The surface this nanobody covers is built from helices of a DUF2383 domain-containing protein from Bacillaceae. Two stretches far apart in the target's sequence contribute to it, mixing nonpolar side chains with polar and charged ones.

Target sequence: MENTVKELNEFLKGHYMAIHGYESLIQHIDNDEVKNAFQSIQQNHKEHASKVAERIQDIGGEPLDGVGVVGSIVETFNNFKDAKMTDEDLINKACEAEDRGIAMSEEVVRGDLDNESLQLIKSILTEDRLHVSELHKLKERH

Starting nanobody: QVQLVESGGGLVQAGGSLRLSCAASGSISNFLYMGWYRQAPGKQRELVAAISSSGYIAYADSVKGRFTLSRDNAKNTVYLQMNSLKPEDTAVYYCNVRQVRTYWGQGTQVTVSS

All structures and outcomes here are computed predictions, not laboratory measurements. Residues are numbered sequentially along each chain, without an antibody scheme. Each mutant is made from, and compared with, the best design so far, called the reference.

## Mutant 1: Y56L

The predicted effect of Y56L, in CDR2, is weaker binding. Tyrosine lies against target R129, L130 and S133, whereas leucine reaches only the latter two. Binder A50 also loses touch with target L130. The smaller side chain probably covers this helix less well.

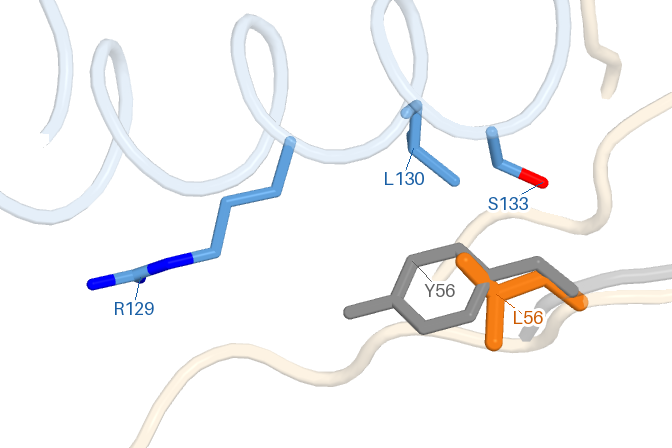
Y56L beside target R129, L130 and S133, with the old side chain gray, the new one orange and target residues blue. These views use one predicted model apiece and draw its polar contacts as dashes; the discussion ignores those that don't recur across predictions.

## Mutant 2: R98H

With R98H, in CDR3, the binder is expected to hold the target less tightly. Arginine rests on target N44 and forms a salt bridge with E47. Histidine, shorter and mostly uncharged, only grazes these residues and target E127, and binder A50 again leaves target L130. The missing charge pair is a plausible cause.

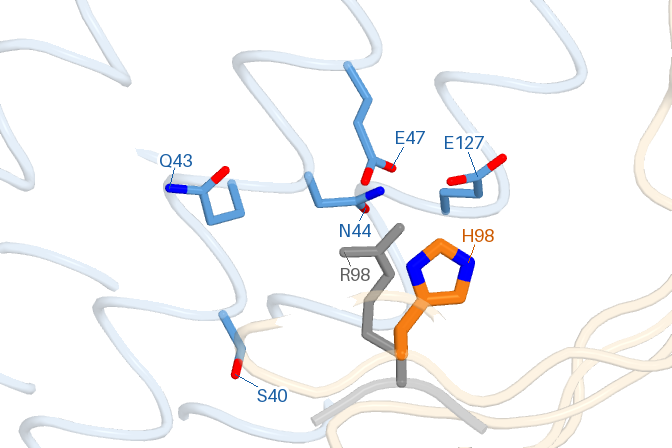
R98H with target S40, Q43, N44, E47 and E127.

## Mutant 3: Y56I and Y59Q

Together, the CDR2 mutations Y56I and Y59Q weaken predicted affinity. Isoleucine keeps only target S133 of tyrosine's partners, while position 59 skims target T126 before and after. Binder S52 and S54 lose hydrogen bonds to target S133, and binder A50 loses target L130. New hydrogen bonds, from binder L47 to target S123 and binder S54 to target E134, apparently fail to compensate. Neither mutation can be blamed alone.

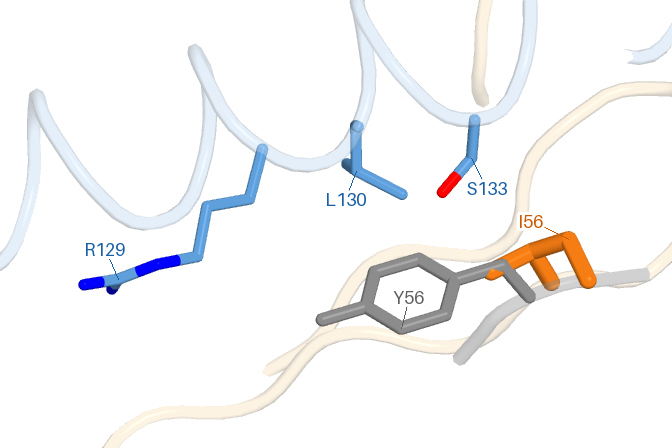
Y56I with target R129, L130 and S133.

## Mutant 4: Q99N

The modelled effect of Q99N, in CDR3, is that binding gets weaker. Asparagine is one carbon shorter than glutamine, but both make a backbone hydrogen bond with target S40. The contacts do not explain this result.

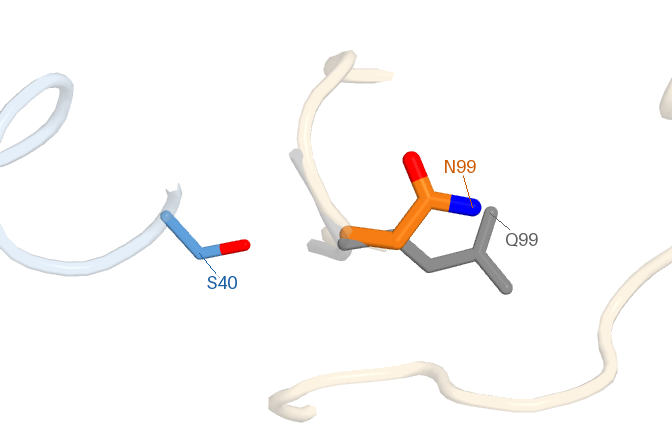
Q99N with target S40.

## Mutant 5: S53N

With S53N, in CDR2, the binder is predicted to bind more tightly. Serine's hydrogen bond to target E134 gives way to a backbone hydrogen bond, and neighbouring binder S54 gains a bond to the same glutamate. The loop may sit better around that carboxylate. S53N is carried forward in the new reference.

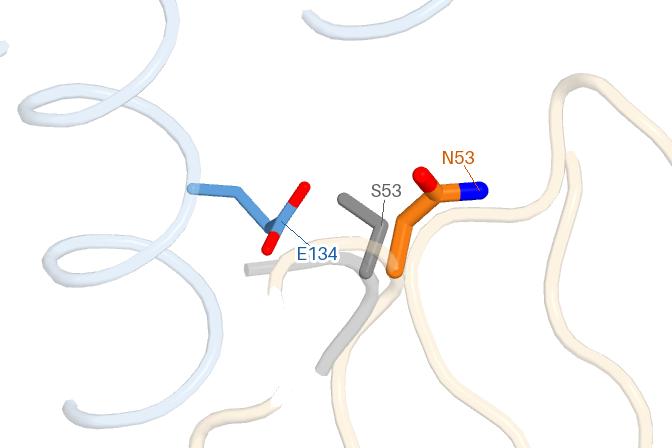
S53N with target E134.

## Mutant 6: S54A

S54A, in CDR2, leaves predicted affinity about as it is. Alanine gives up the hydroxyl's bond to target E134 but retains the backbone bond and the contact with target K137. Binder L32 and Y33 gain packing against target H131 and E127, respectively. The hydroxyl looks dispensable, and the reference is unchanged.

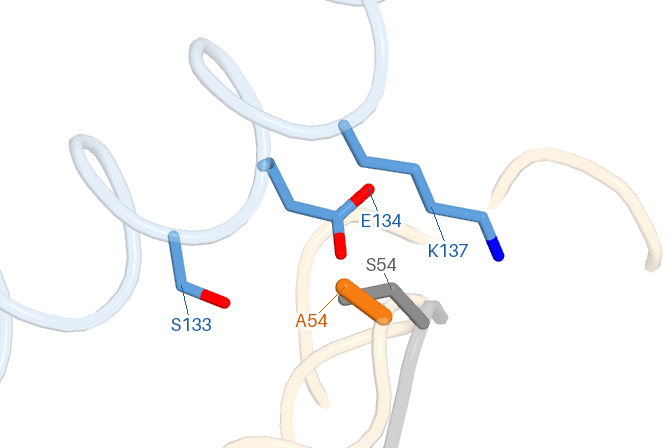
S54A with target S133, E134 and K137.

## Mutant 7: Y33F

The expected effect of Y33F, in CDR1, is stronger binding. Removing the hydroxyl ends a hydrogen bond to target E127, but the ring now lies against both E127 and L130. Binder L32 gains target H131, while binder A50 loses target L130 and binder Q99 loses its bond to target S40.

Burying a hydroxyl means stripping away its water, and this one's hydrogen bond may not repay that cost. Y33F joins S53N in the reference.

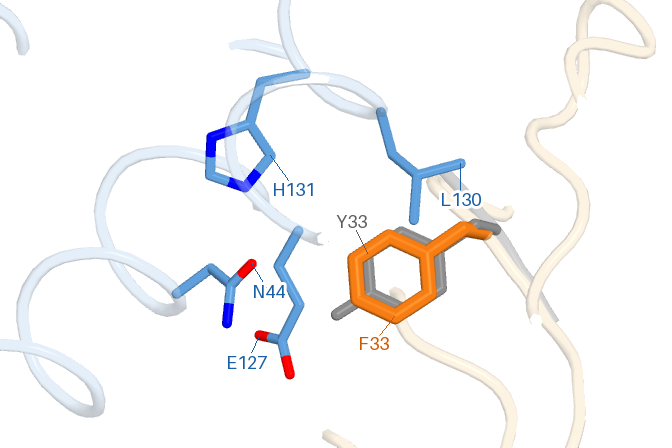
Y33F with target N44, E127, L130 and H131.

## Mutant 8: S52I

With S52I, in CDR2, the binder is predicted to bind far less tightly. Serine nestles against target E134 and hydrogen-bonds to it and to S133. The mutant cannot be placed reliably on the target, so its contacts are unknown. Isoleucine lacks a hydroxyl and may be too bulky for this polar spot.

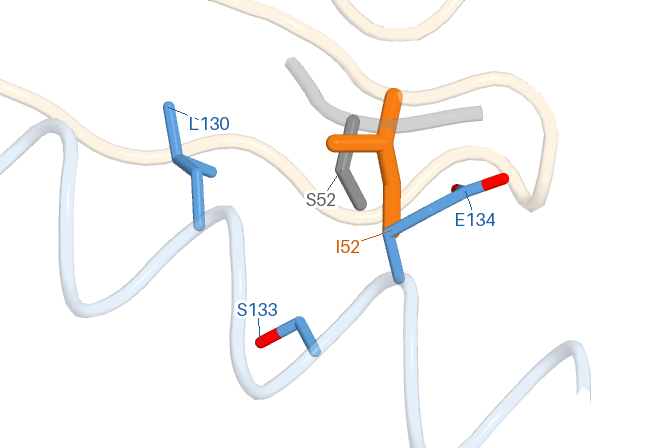
S52I with target L130, S133 and E134.

## Mutant 9: A50R

A50R, in CDR2, greatly weakens computed affinity. Alanine only brushes target L130, and with arginine no dependable binding arrangement emerges. Light contact need not mean spare room: a long, charged side chain probably fits poorly beside that leucine.

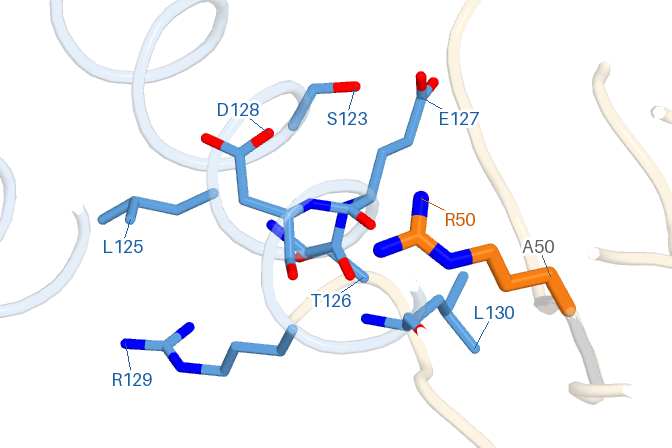
A50R, laid onto the earlier design's pose, with target S123 and L125 through L130.

## Mutant 10: S54W and R98N

The predicted effect of combining S54W in CDR2 with R98N in CDR3 is much weaker binding. In the reference, S54 bonds to target S133 and E134 and touches K137, while R98 meets target N44 and pairs with E47. The mutant's placement is uncertain. Tryptophan's bulk, the loss of arginine's charge, or both could be responsible.

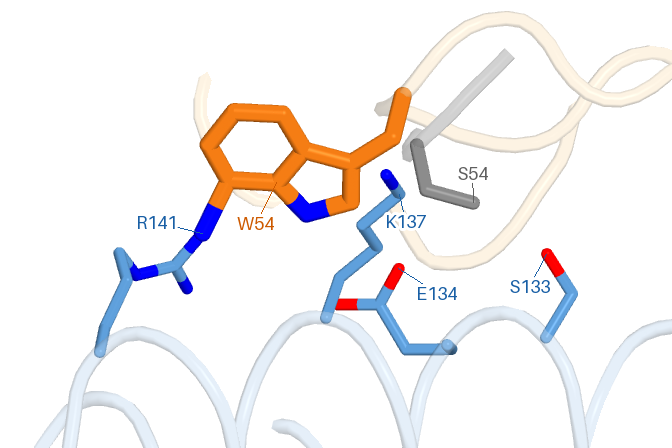
S54W with target S133, E134, K137 and R141.

## Mutant 11: S52T and Y56N

With S52T and Y56N, both in CDR2, the binder is expected to bind much as before. Threonine keeps a hydrogen bond to target E134 and adds packing on L130, though it drops the bond to S133. Asparagine touches only target S133. Binder S54 loses its bond to that serine, and binder R98 leaves target N44.

Threonine may replace some of the coverage lost with tyrosine, but the paired mutations leave this unproven. Neither is kept.

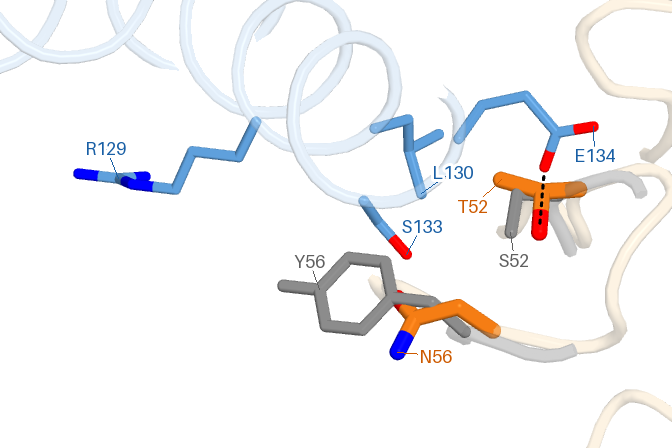
Y56N and S52T with target R129, L130, S133 and E134.

## Mutant 12: L32Y

L32Y, in CDR1, sharply lowers predicted affinity. Leucine spans both target stretches, touching S40, I41, H131 and E134, whereas tyrosine finds no lasting partner. Binder F33 shifts from target E127 to H131 and E134. Binder S52 and S54 lose their bonds to target S133, although binder Q99 regains its bond to target S40. The larger, rigid ring probably cannot occupy leucine's niche.

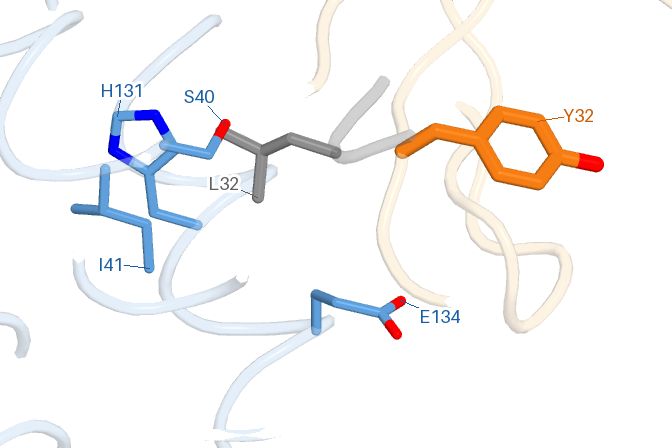
L32Y with target S40, I41, H131 and E134.

## Mutant 13: N53A

The computed effect of N53A, in CDR2, is that binding stays about the same. Alanine scarcely reaches target E134, and the backbone bond there disappears. Binder S52 loses its bond to target S133, while framework L47 gains a backbone bond with target S123. The earlier benefit of S53N therefore may not depend on asparagine's amide. The reference keeps N53.

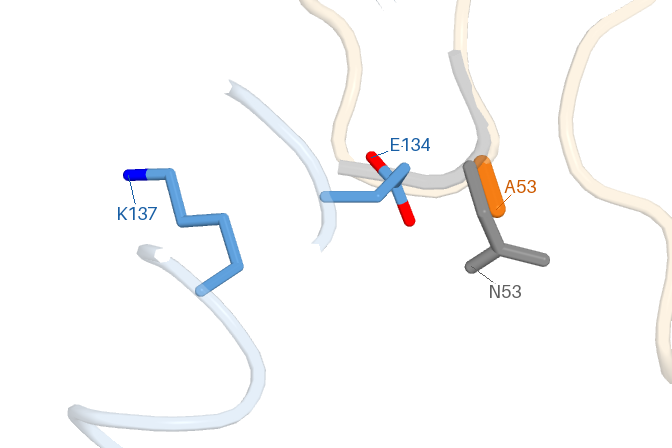
N53A with target E134 and K137.

## Mutant 14: F33K

With F33K, in CDR1, the binder is predicted to hold on less tightly. Lysine still touches target L130 and adds a salt bridge with E127 and a hydrogen bond to N44. Binder Q99 also regains its bond to target S40. However, binder L32 loses target H131, and binder S52 and S54 lose their bonds to target S133. The new polar contacts may not offset the lost ring and the cost of partly burying a charge.

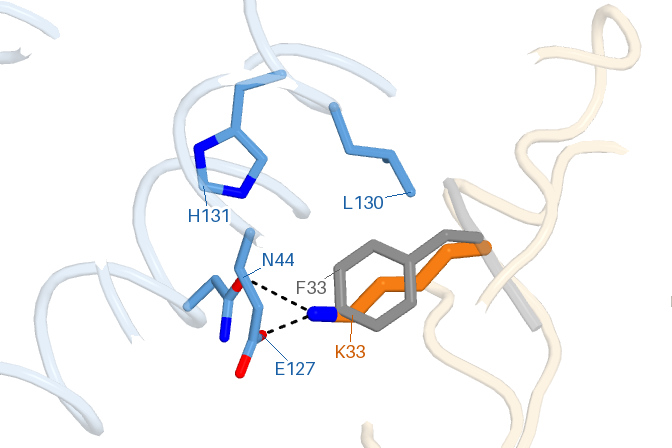
F33K with target N44, E127, L130 and H131.

## Mutant 15: S54G and Q99M

S54G in CDR2 and Q99M in CDR3 together improve predicted affinity. Glycine retains only the backbone bond to target E134, and methionine, like glutamine, hardly meets target S40. Binder N53 gains a hydrogen bond to target K137, while binder S52 loses its bond to target S133 and binder Y56 leaves target R129.

Glycine's flexibility might let the loop resettle, but neither mutation is tested alone. Both enter the reference.

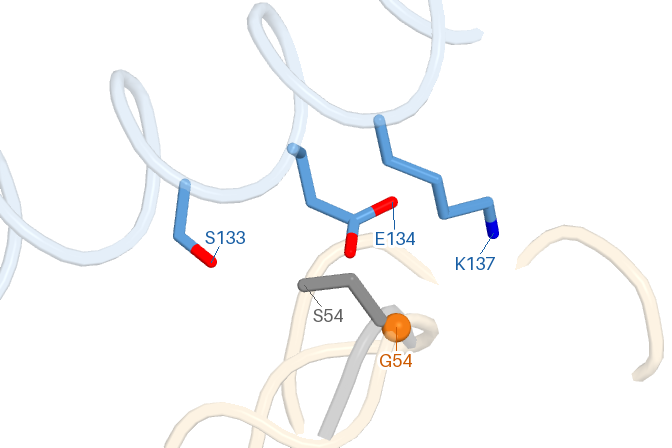
S54G with target S133, E134 and K137.

## Mutant 16: L32K

The expected effect of L32K, in CDR1, is far weaker binding. Leucine sits against target S40, I41 and E134, while the lysine mutant yields no trustworthy complex. Taken with L32Y, this suggests that the niche prefers a compact, nonpolar side chain, even with a glutamate nearby.

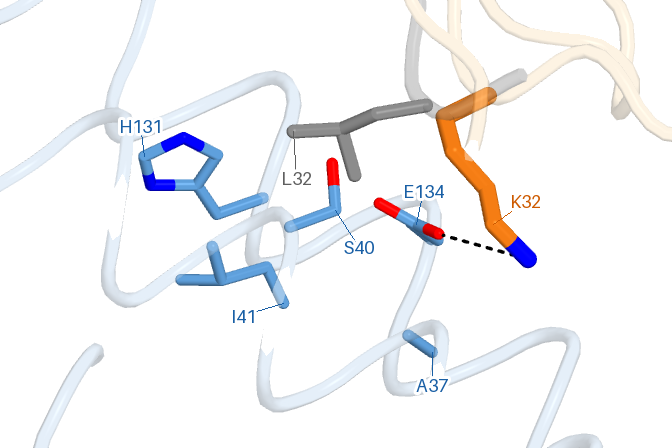
L32K with target A37, S40, I41, H131 and E134.

## Mutant 17: V100N

With V100N, in CDR3, the binder is modelled to bind much less tightly. The backbone bond with target S40 survives, but valine's packing against target Q39 goes. Binder N30 also loses its backbone bond and packing with target N36. Valine may help seat both CDR3 and CDR1 at this edge, a job the polar asparagine seems to do poorly.

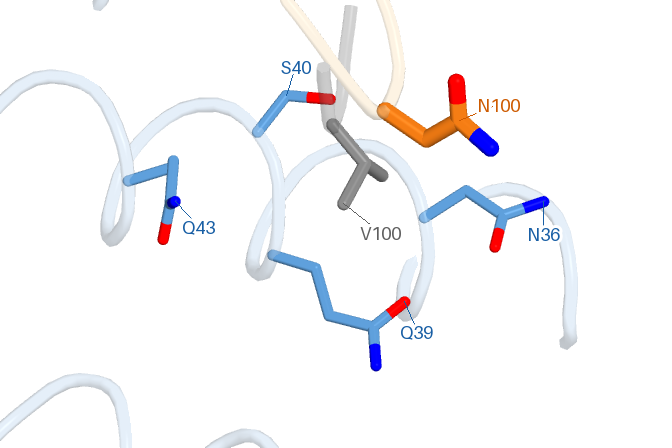
V100N with target N36, Q39, S40 and Q43.

## What this target wants

The best design is mutant 15, carrying Y33F, S53N, S54G and Q99M. It is predicted to bind far better than the starting nanobody, with a confidently modelled interface.

Final sequence: QVQLVESGGGLVQAGGSLRLSCAASGSISNFLFMGWYRQAPGKQRELVAAISNGGYIAYADSVKGRFTLSRDNAKNTVYLQMNSLKPEDTAVYYCNVRMVRTYWGQGTQVTVSS

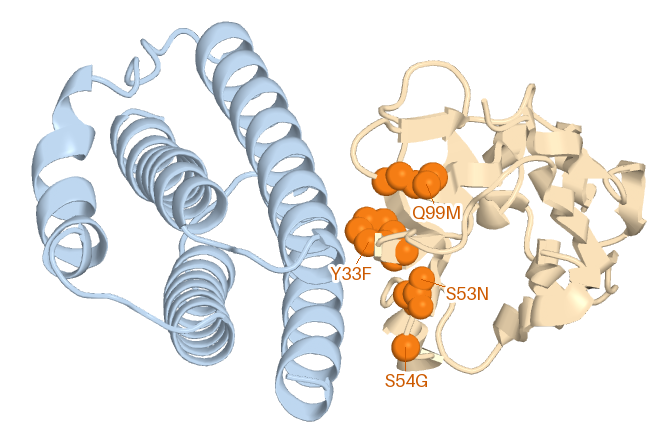
The whole final complex, with the target pale blue, the binder pale orange and the side chains that differ from the start as orange spheres.

The predictions favor a nonpolar centre: binder L32 against target S40, I41 and E134, and binder F33 over target E127 and L130. In CDR3, they favor R98 paired with target E47 and V100 against target Q39. Framework Y37, L47 and D61 meet target E127, T126 and K122, respectively, though no mutant tests them.

Around target E134, the predictions favor modest CDR2 side chains: a small hydroxyl at binder position 52, asparagine or alanine at 53, and something small at 54, where glycine does best in company with M99. Tyrosine suits binder position 56, although asparagine is tolerated alongside T52.

On the binder, they argue against tyrosine or lysine at 32, lysine at 33, arginine at 50, isoleucine at 52, losing the charge at 98, and asparagine at 99 or 100. Across this surface, they tend to favor a close fit over additional polar contacts.